Scientist: The target is a TlpA family protein disulfide reductase from Ideonella alba: MTITRRASLATLASLGAVSAQAGLVDWFNGVRVDARIDLPPLDWLAAPPPPGGTMTLWYFWATWCEPCRQTLPLLNTWLTRYPALRIVAVTDEPAATVRSFAERVPLQMAVALDPQRALLGPLGIRALPYAMLLDRGQVVRWKGQPKALEPAQLHAWLAQG

The starting design is an 87-residue minibinder: NSEELEELEEVRQELAQNPEARRMFYYYVMGFAHRRLGDGVSEESVESFARKMTPENLRNMTAEELQELLKEFLGDDYEDFIEEFFQ

A model of the two together, with the target as the first chain:
Amino acid sequence: MTITRRASLATLASLGAVSAQAGLVDWFNGVRVDARIDLPPLDWLAAPPPPGGTMTLWYFWATWCEPCRQTLPLLNTWLTRYPALRIVAVTDEPAATVRSFAERVPLQMAVALDPQRALLGPLGIRALPYAMLLDRGQVVRWKGQPKALEPAQLHAWLAQG
Amino acid sequence: NSEELEELEEVRQELAQNPEARRMFYYYVMGFAHRRLGDGVSEESVESFARKMTPENLRNMTAEELQELLKEFLGDDYEDFIEEFFQ
């Protein structure tokens, strides 16, 4: 699964500078739209997300990541505005680190702990913040930065069920 | 080595001209450091690294200078970082 960087950079460079730039950006996070995600068993900081919902936003973050922390209020707004949306925030940090953070900054979404990178590794999640939107069949409908997800698009997906 | 520096030169050029790649690379380096060092990642070292990762600095530095910046920040973990990144 790991792409050889030397071969990948050389191959993309032979296709042109734009191709090389797109290749590096794509390397940082390997999520592909329309892929079906095999979700491994996960450890939860407190509780898994409530059952139900039409879509689940999988948010990849860390307590040391300032832009990740700055995104949390937006996600809290979405939980209130979109009852059909579940949000799961995933980090590879130890439980103790996240609990210490949560004492100062309440986390309103479900928080999954992936210290062995059983989810993050196969997905190729390397640069934070990042997110993917899964439908109830675990198929990726959208990927990227949470701030880039258009509210109208999110509403449309949630309305389709 | 000279192959590594050639690869770093390609990366440097992309980071200088592509804001998305630059931001993602920065937070990838931060994530690598935090996984390896945990609480050992100092605020001073992060500030020093961040200050040099501007587009202006990236345009003006050499591949050797980028290598030294990464070595200064990652310390003993630099070789493993390069192996993972250029794997």

What does the site look like?

Colleague: The target offers a helical hydrophobic patch at L24, V25, W27 and F28, and beyond it W64, P67, R126, A127 and the charged D92 and R117. The binder lays helix 2 across this surface, flanked by helices 1 and 6. Every structure and outcome here is a computed prediction, untested by experiment.

Scientist: Would E10→V + E14→Y + R35→Q count as affinity maturation?

Colleague: No, predicted affinity erodes sharply, and no reliable pose remains. In the starting design, E10 has no steady partner, E14 rests on target L24, and R35 lies against target D92 and R117. Tyrosine may be too bulky and glutamine gives up the charge that suits D92, but the effects cannot be separated.

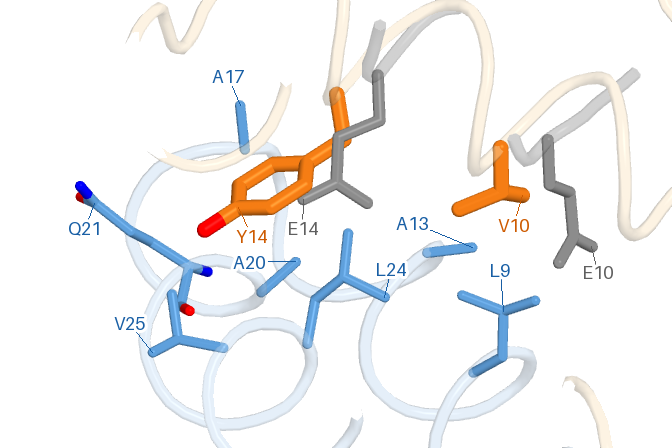
E14→Y and E10→V near target A20, Q21 and L24, with old side chains gray, new ones orange and target residues blue. In every panel, a dashed line is a polar contact in that particular model; only those that persist from model to model count as bonds in the text.

Scientist: After Y28→L + G31→N + R35→F, how well does the binder bind?

Colleague: Probably far less well; the model cannot place it with confidence. Binder Y28 spans target W27, F28 and R126, which a smaller leucine might not manage. Asparagine adds bulk where G31 grazes target W64, and phenylalanine puts a nonpolar ring beside two charged target residues.

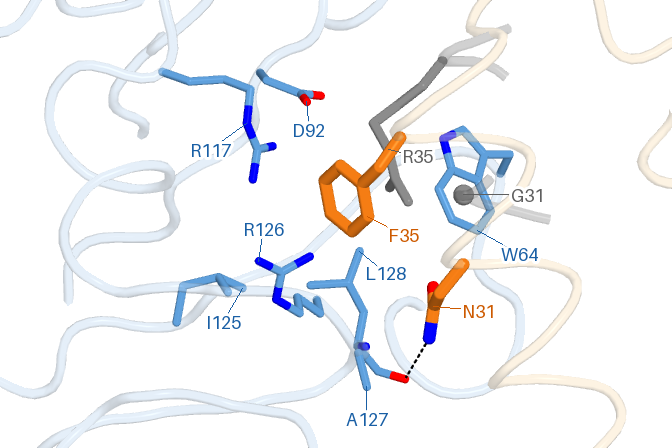
R35→F and G31→N near target W64, D92 and R117.

Scientist: Does A21→L + F25→T + Y27→V favour or disfavour binding?

Colleague: It is predicted to disfavour binding strongly, leaving no dependable pose. Binder F25 sits on target F28 and Y27 on target P67. Both rings become short, beta-branched residues, which cover less surface and suit helices poorly. Leucine may also crowd the spot where A21 brushes target L24, V25 and F28.

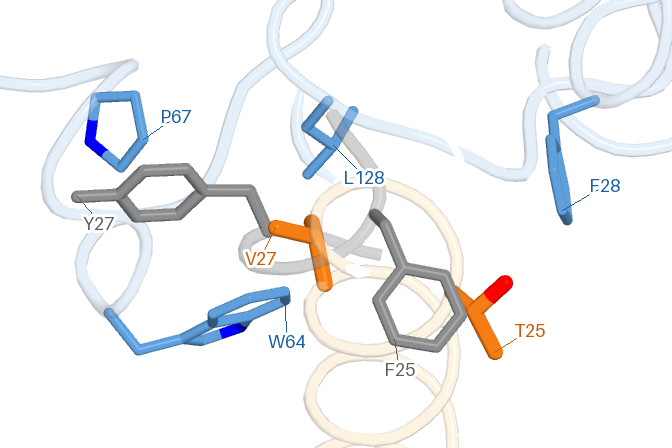
Y27→V and F25→T near target F28, W64 and P67.

Scientist: Would E14→D + F86→W mature affinity?

Colleague: No, modelled affinity falls. The shorter D14 still meets target L24, while W86 lies against target R5, where F86 lay against L9. Binder E7 gains a salt bridge to that R5, and F85 touches it too, so new contacts alone do not make a better candidate.

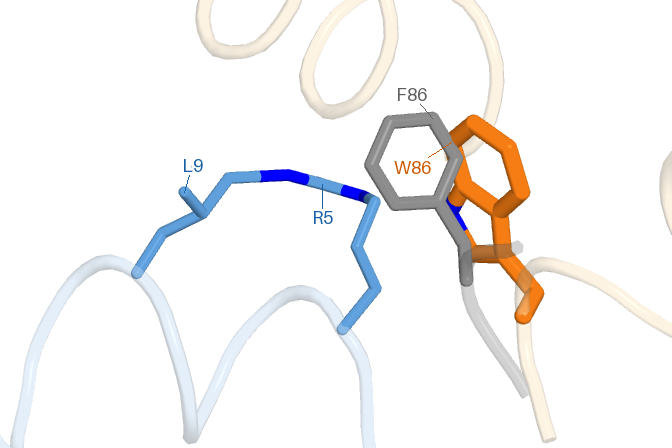
F86→W near target R5 and L9.

Scientist: How well does it bind with E7→M + F25→Y + Q87→H?

Colleague: Probably much less well, with no trustworthy pose. Methionine cannot keep E7's salt bridge to target R6, and tyrosine adds a hydroxyl to the ring against target F28. Binder Q87 only skims the target's N-terminus. Any of these substitutions could contribute.

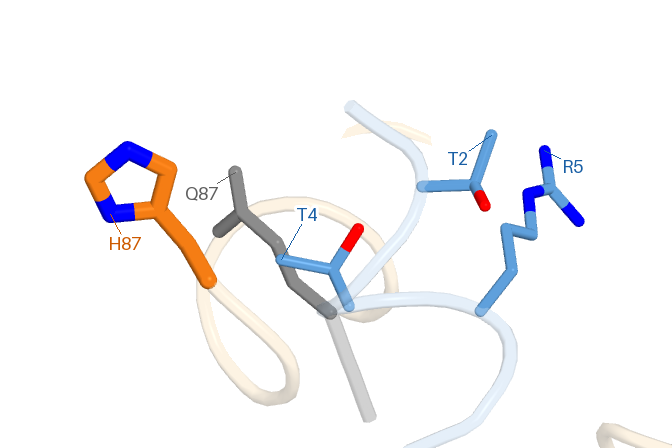
Q87→H near target T2, T4 and R5.

Scientist: How does E7→T + F25→Y affect binding?

Colleague: It disfavours binding in the prediction, though a pose survives. Binder T7 just brushes target L12 in place of the salt bridge to R6. Y25 still contacts target F28, but binder F85 loses that ring. Tyrosine can therefore fit here, although it may disturb the aromatic cluster.

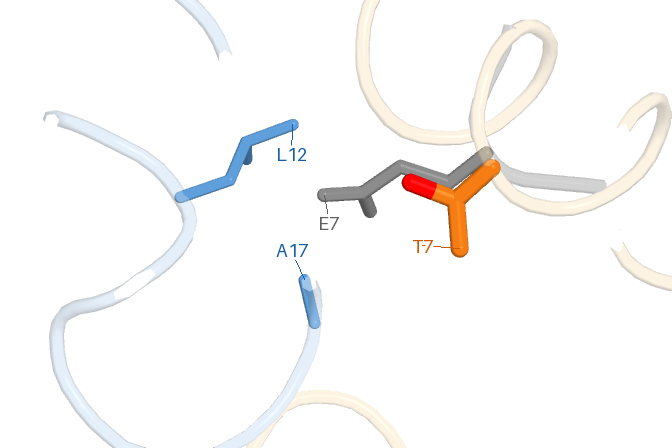
E7→T near target L12 and A17, with the old binder laid onto the new pose.

Scientist: Is M24→I + Y27→N an affinity-maturing change?

Colleague: No, expected affinity drops steeply and the placement becomes uncertain. Binder M24 reaches target V25, F28 and A127 with a long, flexible side chain that branched isoleucine may not imitate. Asparagine also removes the ring lying on target P67.

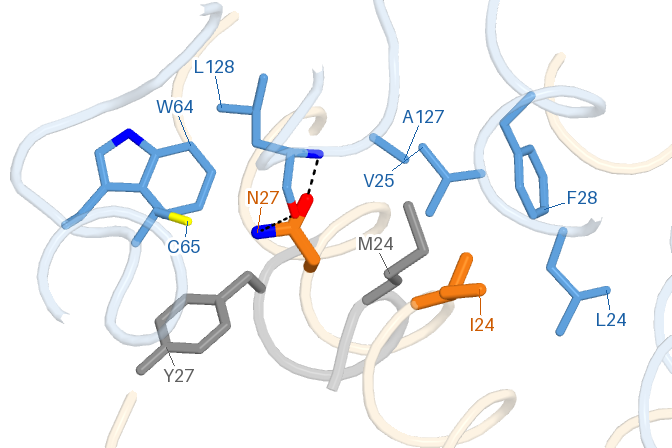
M24→I and Y27→N near target V25, F28, W64 and A127.

Scientist: After N18→T + M30→E, how well does it bind?

Colleague: Probably less well than the current lead. Binder T18 grazes target Q21 as well as the V25 that N18 brushed. E30 touches target W64 as M30 did, but a carboxylate is plausibly a poorer partner for that indole than methionine.

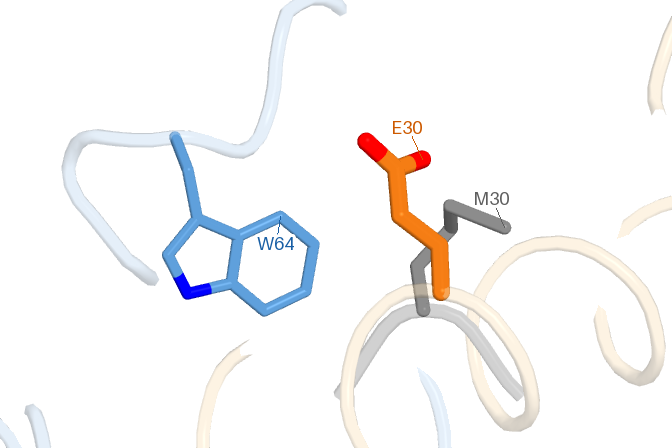
M30→E beside target W64.

Scientist: Does R23→S + F85→V + F86→Q help or hinder binding?

Colleague: It hinders predicted binding greatly, and no convincing pose emerges. Binder F85 covers target L24, W27 and F28, and F86 meets target L9, so helix 6 loses both rings. That seems a likelier cause than shortening R23, which hardly reaches target Q145.

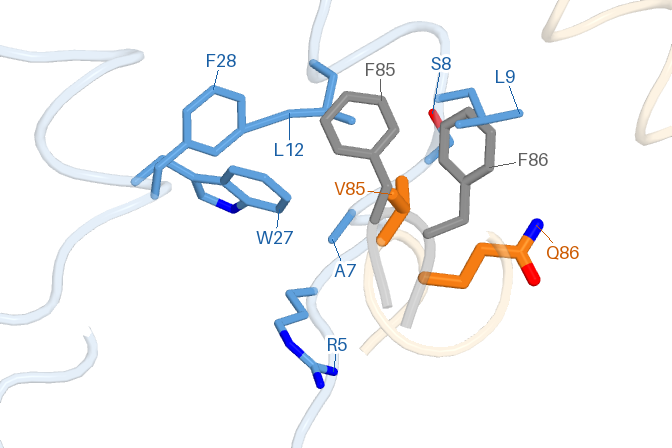
F85→V and F86→Q near target L9, W27 and F28.

Scientist: Would E10→D + R23→Q + K71→R mature affinity?

Colleague: Yes, predicted affinity improves, and this candidate becomes the current lead. Binder positions 10 and 71 have no steady target contact before or after. Q23 brushes target P129 as well as Q145, and binder Y28 gains target A127. Helix 2 may settle better, but no single substitution can take the credit.

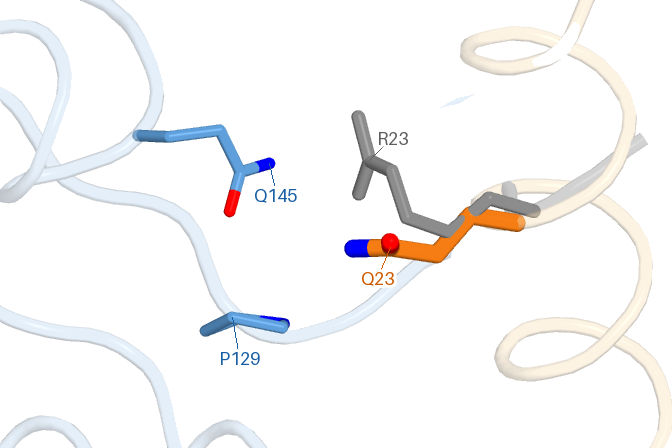
R23→Q near target P129 and Q145.

Scientist: With A21→K + F25→L + R35→F on that lead, how well does it bind?

Colleague: Probably far less well, without a reliable pose. Lysine brings bulk and charge where A21 nestles against target L24, and leucine replaces the ring on target F28. Phenylalanine ends the like-charge pairing of R35 with target R117, but any relief is apparently outweighed.

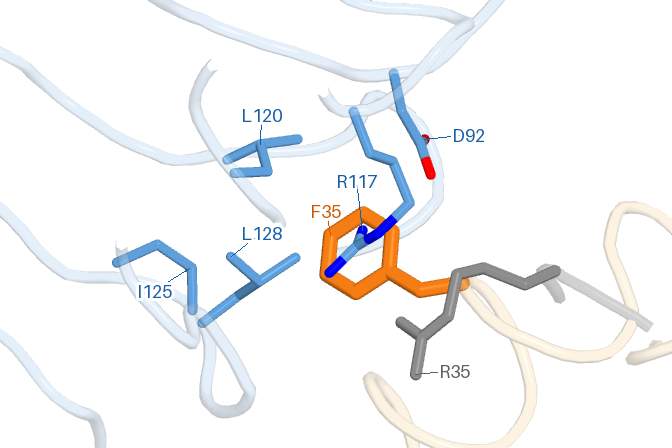
R35→F near target D92, R117 and L120.

Scientist: Does F25→H + Y27→F + L-shaped packing aside, F86→M favour binding?

Colleague: It strongly disfavours computed binding, and the pose is unresolved. Histidine is a more polar partner for target F28. Binder Y27, now against target W64, C65 and P67, loses its hydroxyl, while F86 has no steady contact in this lead. Keeping rings at 25 and 27 is not enough here.

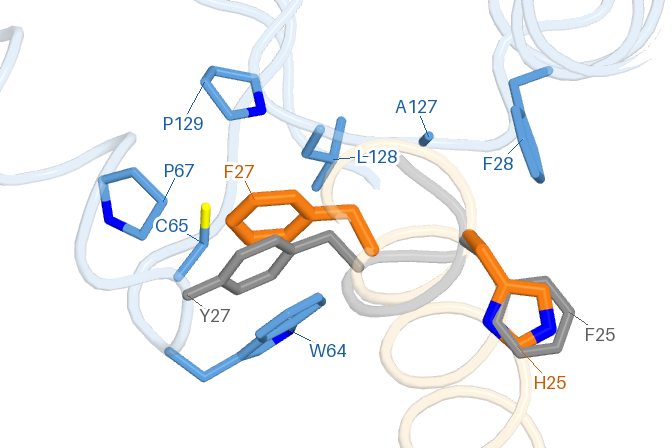
Y27→F and F25→H near target F28, W64, C65 and P67, with the variant laid onto the earlier design's pose.

Scientist: Would L15→I + H34→R + Q87→R count as affinity maturation?

Colleague: No, modelled affinity erodes badly. Binder I15 loses L15's light touch on target L24, and position 87 stays unengaged. R34 meets target W64 as H34 did. Binder Q23 gains target P67, but Y28 loses target W27, which suggests helix 2 sits less well.

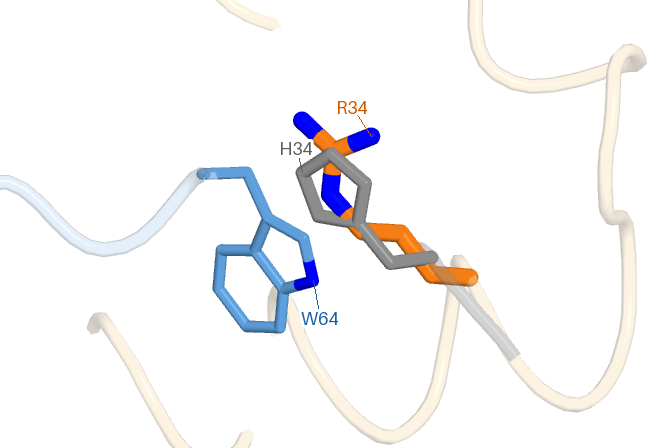
H34→R beside target W64.

Scientist: After E3→Q + F86→L, how well does it bind?

Colleague: Probably better, and this candidate is the new current lead. Neither position holds a steady target contact before or after, although binder R35 regains target D92. The contacts do not really explain the gain; the effect may be indirect.

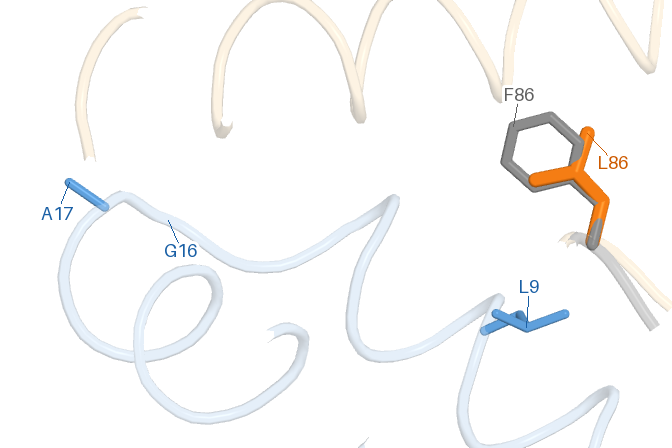
F86→L near target L9, G16 and A17.

Scientist: Does F25→E + Y27→N + L86→M favour or disfavour binding?

Colleague: It is expected to disfavour binding heavily, with no credible pose. Glutamate puts a charge against target F28, and asparagine offers little to cover target W64, C65 and P67. These seem likelier causes than the swap at binder L86, which lacks a steady partner.

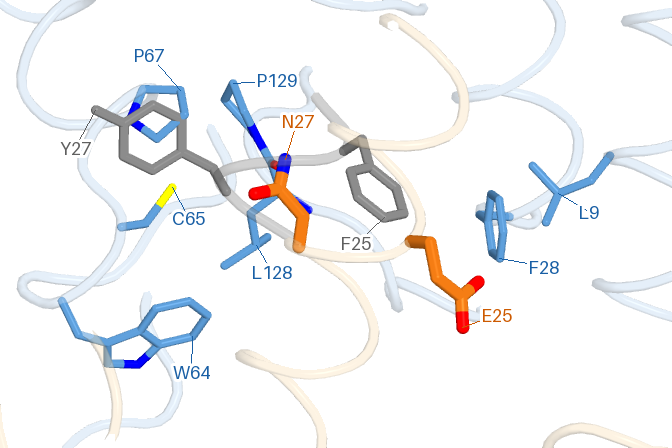
Y27→N and F25→E near target F28, W64, C65 and P67.

Scientist: Would N18→D + H34→R mature affinity?

Colleague: No, predicted affinity falls a long way. Binder D18 still grazes target V25 but no longer Q21. R34 stays on target W64, while neighbouring R35 loses target D92. A second arginine may unsettle that end of helix 2, though aspartate could share the blame.

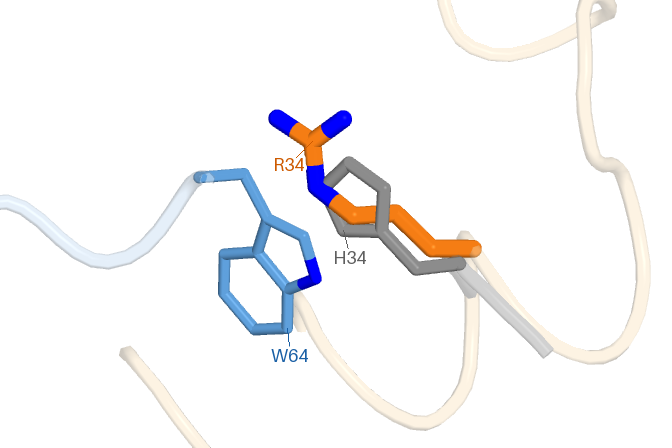
H34→R against target W64.

Scientist: How well does it bind after N18→D + H34→R + F85→L?

Colleague: Probably far less well than the current lead, and the pose shifts. R34 keeps target W64 and D18 loses contact. L85 only brushes target R5 and F28, where F85 covered L24, W27 and F28. Binder E84 picks up target R126, but E20, Y28 and R35 lose target V25, W27 and D92, respectively.

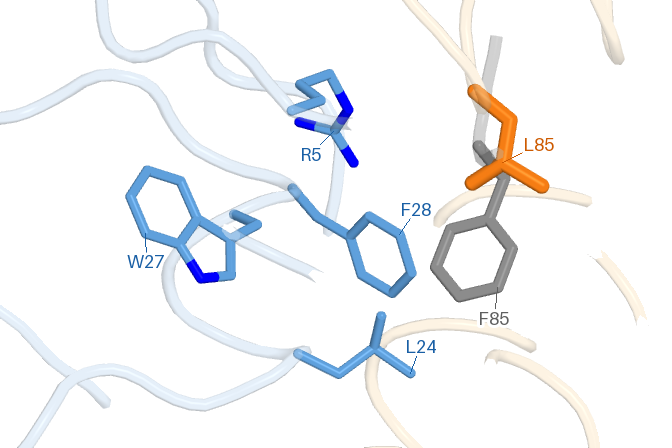
F85→L near target R5, L24, W27 and F28.

Scientist: What does H34→R + F85→L + L86→F do to binding?

Colleague: It disfavours predicted binding, though less severely than the previous candidate. R34 remains on target W64, and L85 holds only target F28. The pose shifts, with backbone hydrogen bonds linking binder F86 to target R6 and E84 to target R126. Binder D10 and Q23 also gain contacts, but these apparently cannot offset E20, Y28 and R35 losing the same partners again.

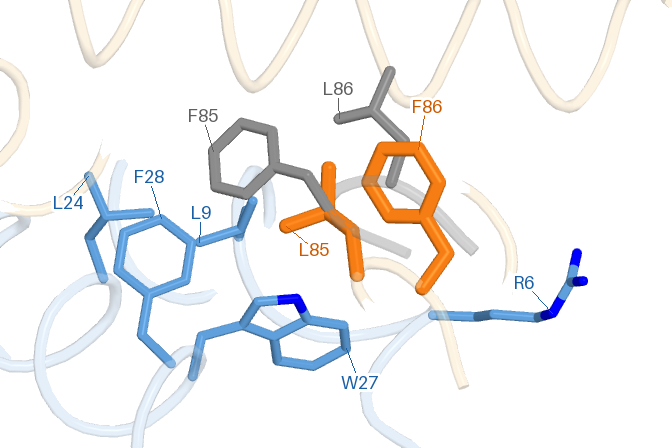
F85→L and L86→F near target R6, L24, W27 and F28.

Scientist: Which design comes out best overall?

Colleague: The one carrying E3→Q + E10→D + R23→Q + K71→R + F86→L, predicted to bind far better than the start, with a confident interface: NSQELEELEDVRQELAQNPEARQMFYYYVMGFAHRRLGDGVSEESVESFARKMTPENLRNMTAEELQELLREFLGDDYEDFIEEFLQ

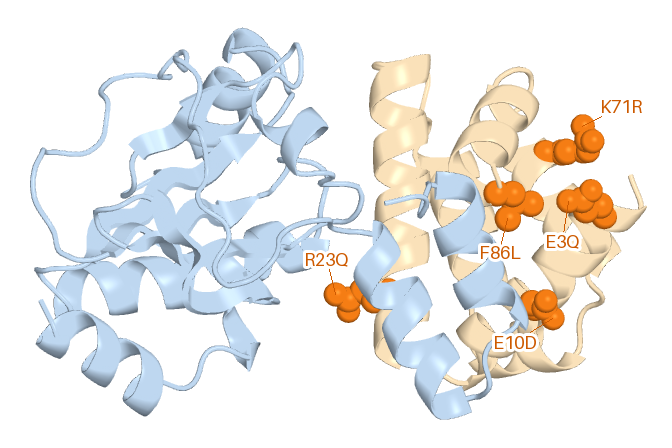
The whole final complex, target pale blue and binder pale orange, with side chains that differ from the start as orange spheres.

Scientist: So what does this target want from a binder?

Colleague: The predictions favour a hydrophobic cluster around target F28, formed by the binder's flexible M24 and aromatic F25, Y28 and F85, with the last two also covering target W27. Around target W64, they favour Y27, which extends to C65 and P67, along with nonpolar M30 and compact H34. At the edges, binder E14 hydrogen-bonds to the backbone of target Q21, E20 rests on target V25, and R35 forms a salt bridge with target D92 despite the nearby R117.

They argue against shrinking the central rings, adding charge against the hydrophobic patches, enlarging binder A21, replacing R35 or putting arginine at 34. Those substitutions always come in groups, so each individual preference is an inference. The predicted gains come from modest changes at the rim or away from the target, with the central side chains kept intact.